A nanobody against a helix-and-loop surface of a lipoprotein

The nanobody covers a patch of its target, a lipoprotein, where several helices meet a loop. Hydrophobic side chains lie toward the middle of the patch, with amides and basic residues around them. All structures here are computed, and each effect on binding comes from comparing predicted interfaces rather than from measurement.

Target sequence: MSTSRRATGAAALLVMVTGVAGCGSSQLFHDSTTAASYQGGRVSVDQVDQAVQGIKTAFGANAATFDAKTAITYLLFADEFQRVAGENGGAVSAAQARGEFAQRKVSNPSTAAVTALRSNIALGNIGRNPQGVAEINKLLQQQSVQVNPRFGTWSKSNGVIATNEPWILSAKKS

Starting nanobody: QVQLVETGGGLVQPGGSLRLSCTASGFIKPTIFMTWYRQAPGKQRELVAVINVLNGETNYTDSVRGRFTISRDNTKNMVYLQMNSLKPEDTAVYYCNVGDPDSWGQGTQVTVSS

Structure prediction before any mutation:
């Protein structure tokens, strides 16, 4: 470890950002409009809703199990999924995803729905490659994710996001 | 501290079938891909089958495609590997993995011999 990093200016800006997060609001889940966040990004409740709605509208029964938890994962890690897919010969462009919507007579899908579909296809491409499979699982295990309690916790069972308090899911729907 | 228990292995004649089960319990880290690996004597552990737990999509190594089927029961934290048309080259210890490369069960031995 040395002083050669030369990122002092960026580090100073990061310190200022923590001050803007402010007294008592550093916890994202006073903010009912945020679904999840981590150091690499955040996803709003509206983006989750738009992704779920857009995917289900276009794909019908083939998307019957696509839910808010899956949408959060697809949206929150979209850039990482594209990076890993690209390293394994299968990055997915927005144009490709919009083409899939167009084939199903959806000409103006939301950006959130396009992003979710890109992630789904990218994960399919990754799943054909053992190195990509291992990389994605390892990447997710390294993340510290803050999840709005209405959707669950950063996960231990049955997937990426789960809840230990089922009443939260049944009591709060937006 | 995930605990993995693989079951269903055994001795079977060529052309036979086995169904492997994997139960994962304890502290399970986030994952998208659940997998079956196998390791034959003197060989490296190799990926056999993959399932995406978010959408159910599956993938297989070429030597088992069409003969093996991975599936999952989301309600029971269980992963299965249906193995049909077994061949002597399928002889190995089979392991499931739920995303943590450092967490492995004892595996289950599959032996295909006439």
């Amino acid at each position: 470890m040395s002083t050669s990093r030369r990122a002092t200016g960026a580090a100073a800006l990061l310190v200022m950002v923590t001050g803007v997060a402010g007294c008592g609001s550093s916890q994202l889940f006073h903010d009912s409009t945020t679904a999840a966040s981590y150091q690499g990004g955040r996803v709003s409740v509206d983006q989750v809703d738009q992704a779920v709605q857009g995917i289900k509208t276009a794909f019908g029964a083939n998307a019957a199990t696509f839910d808010a938890k899956t949408a959060i994962t697809y949206l929150l890690f979209a850039d990482e999924f594209q990076r890993v897919a690209g390293e394994n010969g299968g990055a997915v462009s927005a144009a490709q995803a919009r083409g899939e919507f167009a084939q199903r007579k959806v000409s103006n899908p939301s950006t959130a729905a396009v992003t979710a579909l890109r992630s789904n296809i990218a994960l399919g491409n990754i799943g054909r490659n053992p190195q990509g499979v291992a990389e994605i699982n390892k990447l997710l295990q390294q993340q510290s994710v803050q999840v709005n309690p209405r959707f669950g916790t950063w996960s231990k069972s049955n997937g990426v996001i789960a809840t230990n308090e089922p009443w939260i899911l049944s009591a709060k729907k937006s | 501290q995930v605990q993995l228990v693989e079951t269903g292995g055994g001795l079977v004649q060529p052309g036979g079938s086995l169904r492997l089960s994997c139960t994962a319990s304890g502290f399970i880290k986030p994952t998208i891909f659940m997998t079956w690996y196998r390791q034959a004597p003197g060989k490296q552990r190799e990926l056999v089958a993959v399932i995406n737990v978010l959408n159910g999509e599956t993938n297989y190594t070429d030597s088992v495609r069409g003969r093996f089927t991975i599936s999952r029961d989301n309600t029971k934290n269980m992963v299965y590997l249906q193995m049909n048309s077994l061949k002597p080259e399928d002889t190995a210890v089979y392991y499931c993995n739920v995303g943590d490369p450092d967490s492995w069960g004892q595996g289950t031995q599959v032996t295909v011999s006439s």

Residues are numbered sequentially along each chain, not by an antibody scheme. At the start, the binder's first complementarity-determining region (CDR1) reaches from the target's loop at Trp154 to Val160 across to the helical residues Phe81, Leu123, Ile136 and Asn137. CDR2 meets the target around Thr73, Tyr74 and Asn120. Each variant is made from the running best and compared with it.

1. The first variant changes threonine 31 to isoleucine in CDR1, where the threonine hydrogen-bonds to the target's Asn137. In the prediction, this appears to compromise binding severely, and the starting design remains the running best. No reliable pose emerges. A wholly nonpolar side chain may be a poor neighbor for the asparagine's amide.

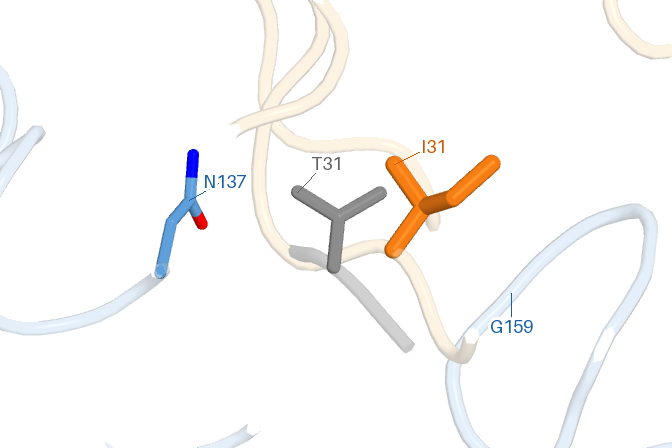
Thr31 to isoleucine, laid onto the earlier pose near the target's Asn137 and Gly159, with the old side chain gray, the new one orange and target residues blue. Dashes in these pictures mark polar contacts in a single prediction; a bond that most other predictions lack is treated as absent in the text.

2. Proline 30 in CDR1 rests against the target's Trp154, Ser155 and Val160. Predicted binding after changing it to methionine is about the same, and proline stays. Methionine keeps Trp154 and reaches Thr73 but leaves Ser155 and Val160, so one set of packing contacts seems to be traded for another of similar worth.

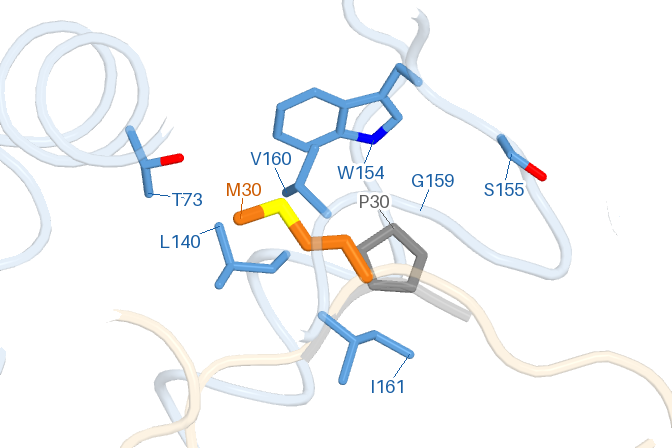
Pro30 to methionine, with target residues including Thr73, Trp154 and Val160.

3. This variant changes threonine 31 to histidine, again replacing the binder's hydrogen-bond partner for Asn137. Introducing histidine increases the predicted affinity, and the variant becomes the running best. The ring lies against Asn137 without that bond, while the backbone of the binder's Pro30 gains a hydrogen bond to the target's Gln141. The original bond is thus dispensable, and the contrast with isoleucine suggests that polar character matters here.

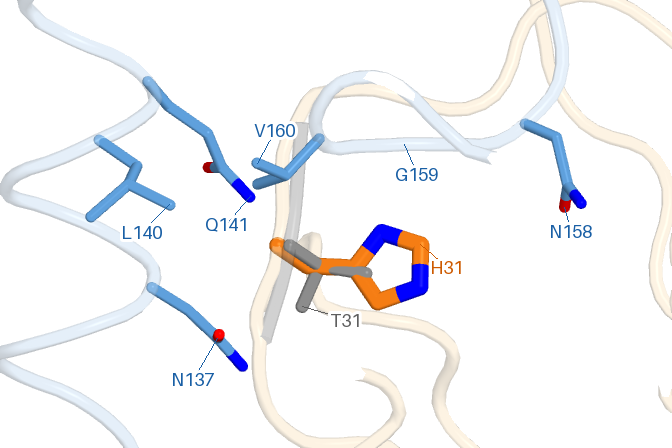
Thr31 to histidine, with target residues including Asn137, Gln141 and Gly159.

4. Lysine 29 in CDR1, which lies against the target's Gln141, is changed to tyrosine. The variant is predicted to bind far less strongly and is set aside. It cannot be placed with confidence, perhaps because a stiff ring cannot follow the path of the slender, flexible lysine.

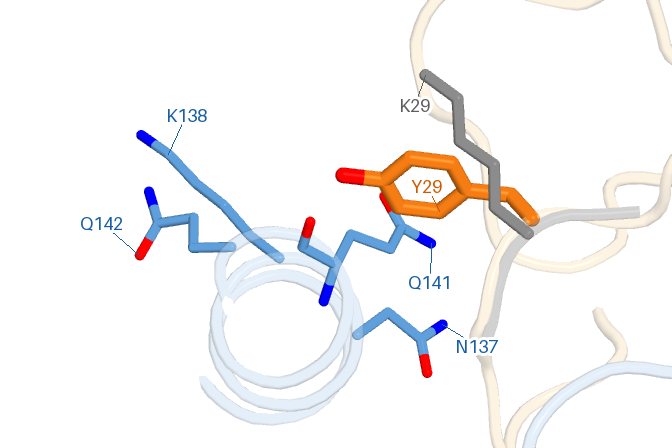
Lys29 to tyrosine, laid onto the earlier pose near the target's Lys138 and Gln141.

5. In CDR2, leucine 54 sits against the target's Thr73 and Tyr74 and is changed to phenylalanine. The modelling indicates a large loss of binding, so leucine is retained. The resulting pose is uncertain. Both residues are hydrophobic, which points to size or shape as the likely difficulty.

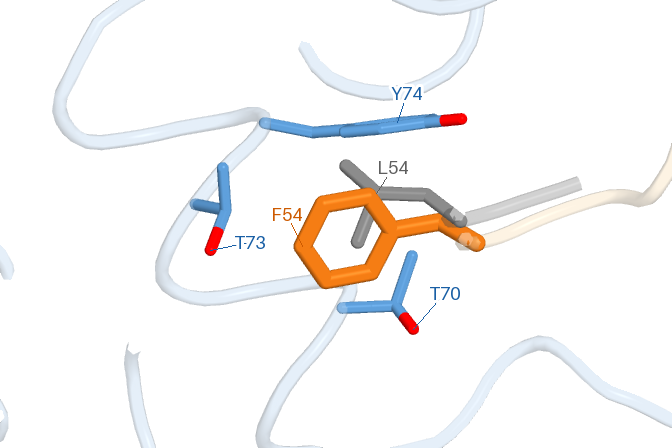
Leu54 to phenylalanine, with the target's Thr70, Thr73 and Tyr74.

6. The next change is glycine 99 to glutamine in CDR3, where the glycine backbone hydrogen-bonds to the target's Gln141. Computed binding afterward is much weaker, and glycine stays. No dependable complex is obtained. An added side chain may crowd the target's helix or disfavor a backbone conformation that glycine adopts easily.

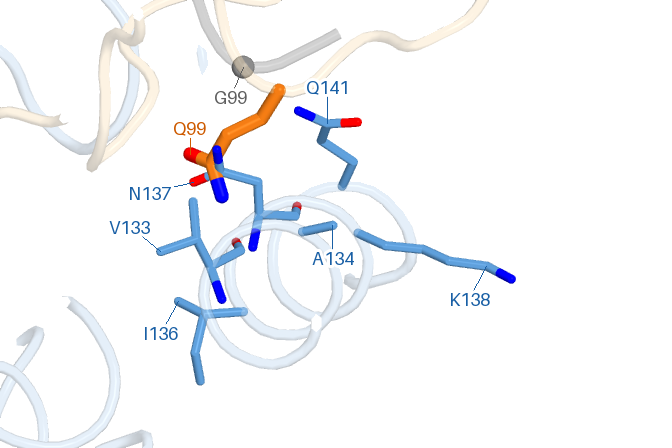
Gly99 to glutamine, laid onto the earlier pose near the target's Asn137, Lys138 and Gln141.

7. Isoleucine 28 in CDR1 only grazes the target's Ser157 and Asn158 in the running best. Changing it to threonine raises the predicted affinity, and this change is carried forward alongside His31. The threonine brushes Lys156 and Ser157, and the binder's pose shifts. A smaller, polar residue may suit this hydrophilic edge, although such light contacts do not explain the gain by themselves.

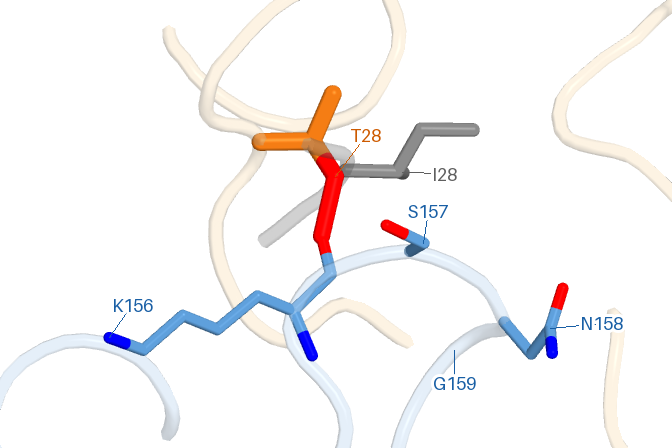
Ile28 to threonine, with the target's loop from Lys156 to Gly159.

8. Asparagine 52 in CDR2, in marginal contact with the target's Leu123, is changed to phenylalanine. This variant is expected to bind much less strongly and is dropped. Its placement is unreliable. Although a nearby leucine might seem to invite an aromatic partner, there may be no room for the ring, or the asparagine may help shape CDR2.

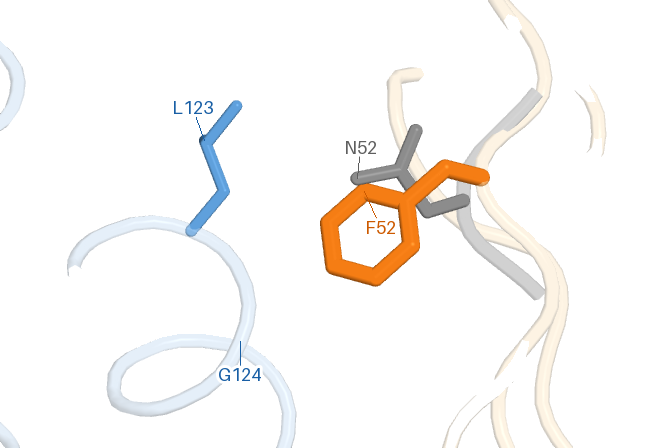
Asn52 to phenylalanine, with the target's Leu123 and Gly124.

9. The change of threonine 35 to tyrosine replaces a CDR1 residue that just reaches the target's Val133. By the calculation, it appears to damage binding heavily, leaving the running best as it is. No convincing pose is found. A light contact need not mean spare space, and the larger side chain may hold the binder off the helix.

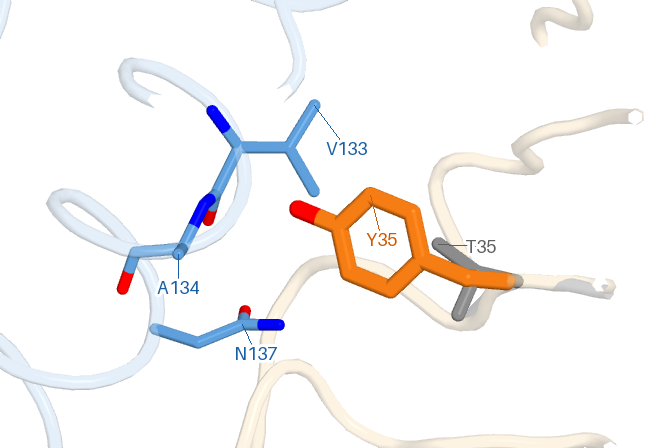
Thr35 to tyrosine, laid onto the earlier pose near the target's Val133, Ala134 and Asn137.

10. Isoleucine 32 in CDR1 nestles among the target's Phe81, Leu123, Ile136 and Leu140, while its backbone hydrogen-bonds to Asn137. Predicted binding after changing it to tyrosine is far weaker, and isoleucine is kept. The complex is no longer modelled confidently. This hydrophobic pocket probably fits isoleucine's shape closely and offers little to a long ring ending in a hydroxyl.

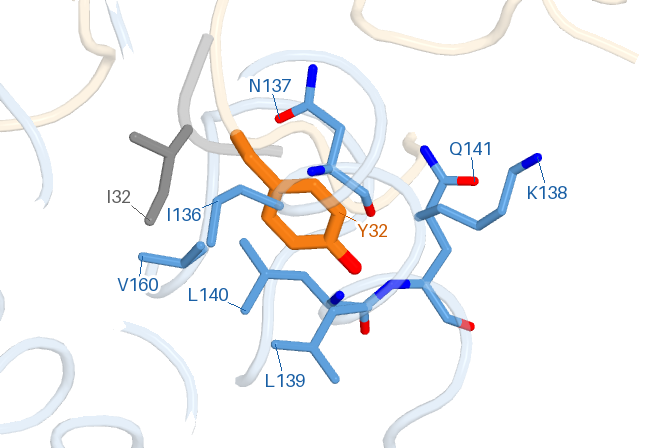
Ile32 to tyrosine, laid onto the earlier pose near the target's Ile136, Asn137 and Leu140.

11. The neighboring phenylalanine 33 covers the target's Leu123, Ile126, Gly127, Val133 and Ile136 and also bonds to Asn137 through its backbone. Changing it to tryptophan sharply decreases the predicted affinity, so the change is not adopted. The variant has no trustworthy pose. Aromatic character is preserved, suggesting that the double ring is too large for the space between the helices.

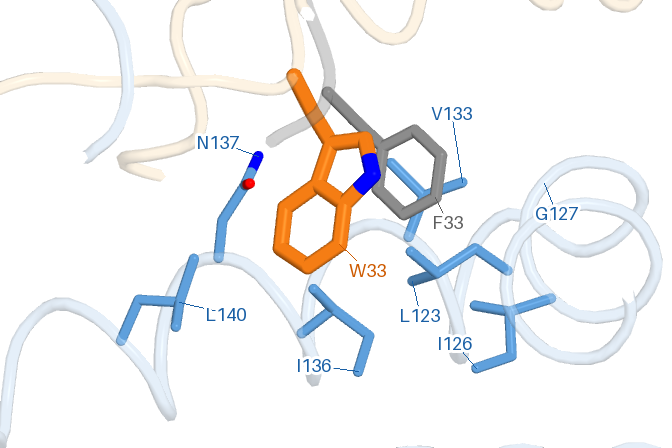
Phe33 to tryptophan, laid onto the earlier pose near the target's Leu123, Ile126, Val133 and Ile136.

12. Lysine 29, still against the target's Gln141, is now changed to arginine. According to the modelling, the variant probably binds far less strongly, and lysine remains. Its position on the target is unresolved. Positive charge alone is evidently insufficient, and arginine and tyrosine both end in broad, flat groups that may fit poorly here.

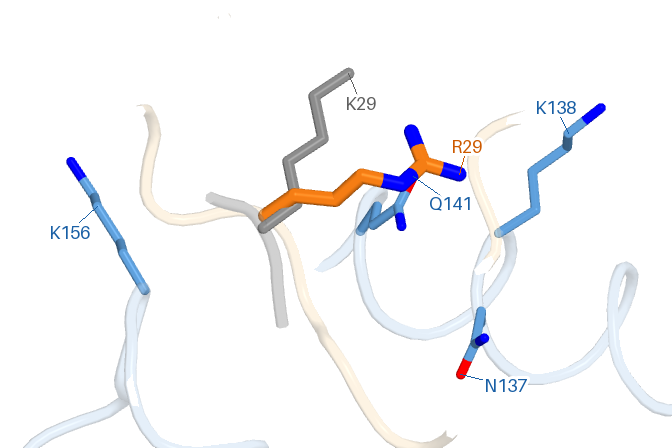
Lys29 to arginine, laid onto the earlier pose near the target's Lys138, Gln141 and Lys156.

13. Phenylalanine 27 in CDR1 leans on the target's Lys156 and is changed to aspartate. In the prediction, this appears to boost binding, and the variant, which retains Thr28 and His31, becomes the running best. The aspartate only skims Lys156, and the new contacts arise in CDR3. There Pro101 settles against the target's Ala134 and Lys138, and Asp102 forms a salt bridge with Lys138, while Gly99 loses its bond to Gln141. Negative charge may suit the nearby lysine, but much of the benefit seems indirect.

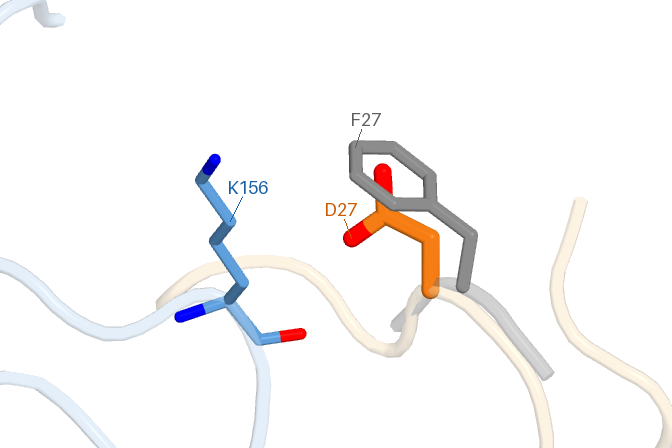
Phe27 to aspartate, with the target's Lys156.

14. This variant changes isoleucine 32 to proline, replacing the residue that occupies the target's Phe81, Leu123, Ile136 and Leu140 pocket and bonds to Asn137 through its backbone. Modelled binding afterward is much weaker, and isoleucine stays. No credible pose results. Proline lacks a backbone NH, constrains the loop and would probably underfill the pocket. Taken with tyrosine, this suggests a narrow tolerance for shape.

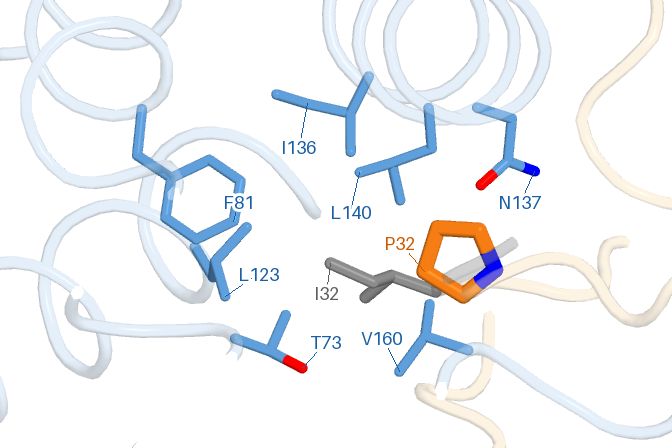
Ile32 to proline, laid onto the earlier pose near the target's Phe81, Leu123, Ile136 and Leu140.

15. Glutamate 57 in CDR2, in faint contact with the target's Asn120 and Gly124, is changed to aspartate. Introducing it leaves the predicted affinity essentially unchanged, and glutamate is retained. The shorter side chain makes no lasting contact with the target, which suggests that the original contacts contribute little.

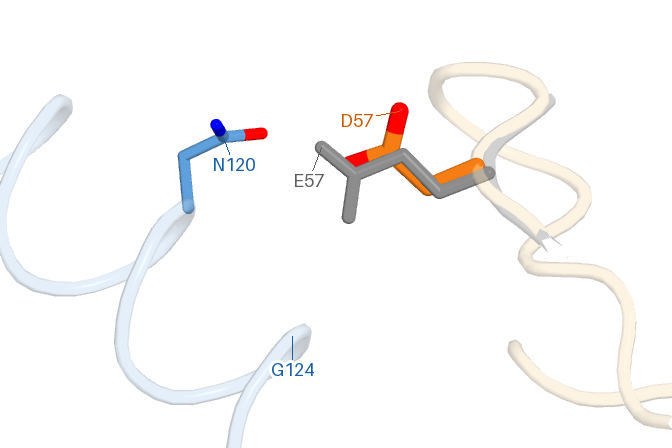
Glu57 to aspartate, with the target's Asn120 and Gly124.

The best design overall is variant 13, combining threonine 31 to histidine, isoleucine 28 to threonine and phenylalanine 27 to aspartate. Its interface is modelled with confidence, and its predicted binding is far stronger than that of the starting design.

Final nanobody: QVQLVETGGGLVQPGGSLRLSCTASGDTKPHIFMTWYRQAPGKQRELVAVINVLNGETNYTDSVRGRFTISRDNTKNMVYLQMNSLKPEDTAVYYCNVGDPDSWGQGTQVTVSS

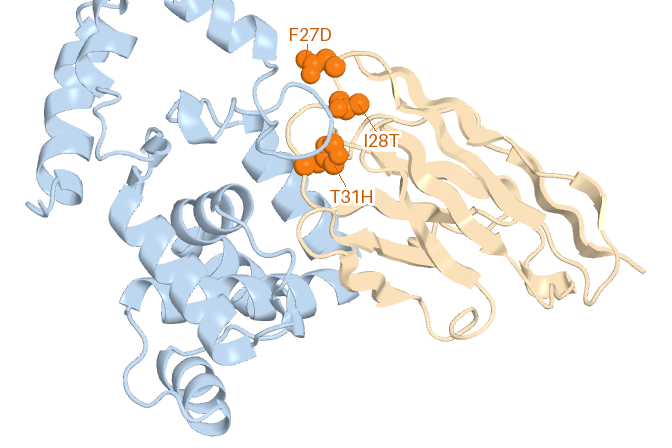
The whole final complex, with the target pale blue, the binder pale orange and the side chains that differ from the start as orange spheres.

The predictions favor a binder whose Ile32 and Phe33 fill the hydrophobic space around the target's Leu123 and Ile136, with their backbone bonded to Asn137. Beside them, the preferred residues are a slender lysine at 29 against Gln141 and a histidine at 31, which in the final complex lies against Asn137 and shares a backbone hydrogen bond with Gly159. Position 30 accepts proline or methionine against Trp154. At the edge near Lys156, small polar or acidic residues at 27 and 28 are favored over the original hydrophobic ones.

In CDR2, the predictions favor leucine at 54 against the target's Thr73 and Tyr74. The binder's Asn55 bonds to Tyr74 and Asn120, while Pro101 and Asp102 engage Lys138, although these three positions are not themselves varied. The changes to avoid are isoleucine at 31, proline at 32, and added bulk at 29, 32, 33, 35, 52, 54 or 99, even where the existing contact looks slight or the replacement seems conservative.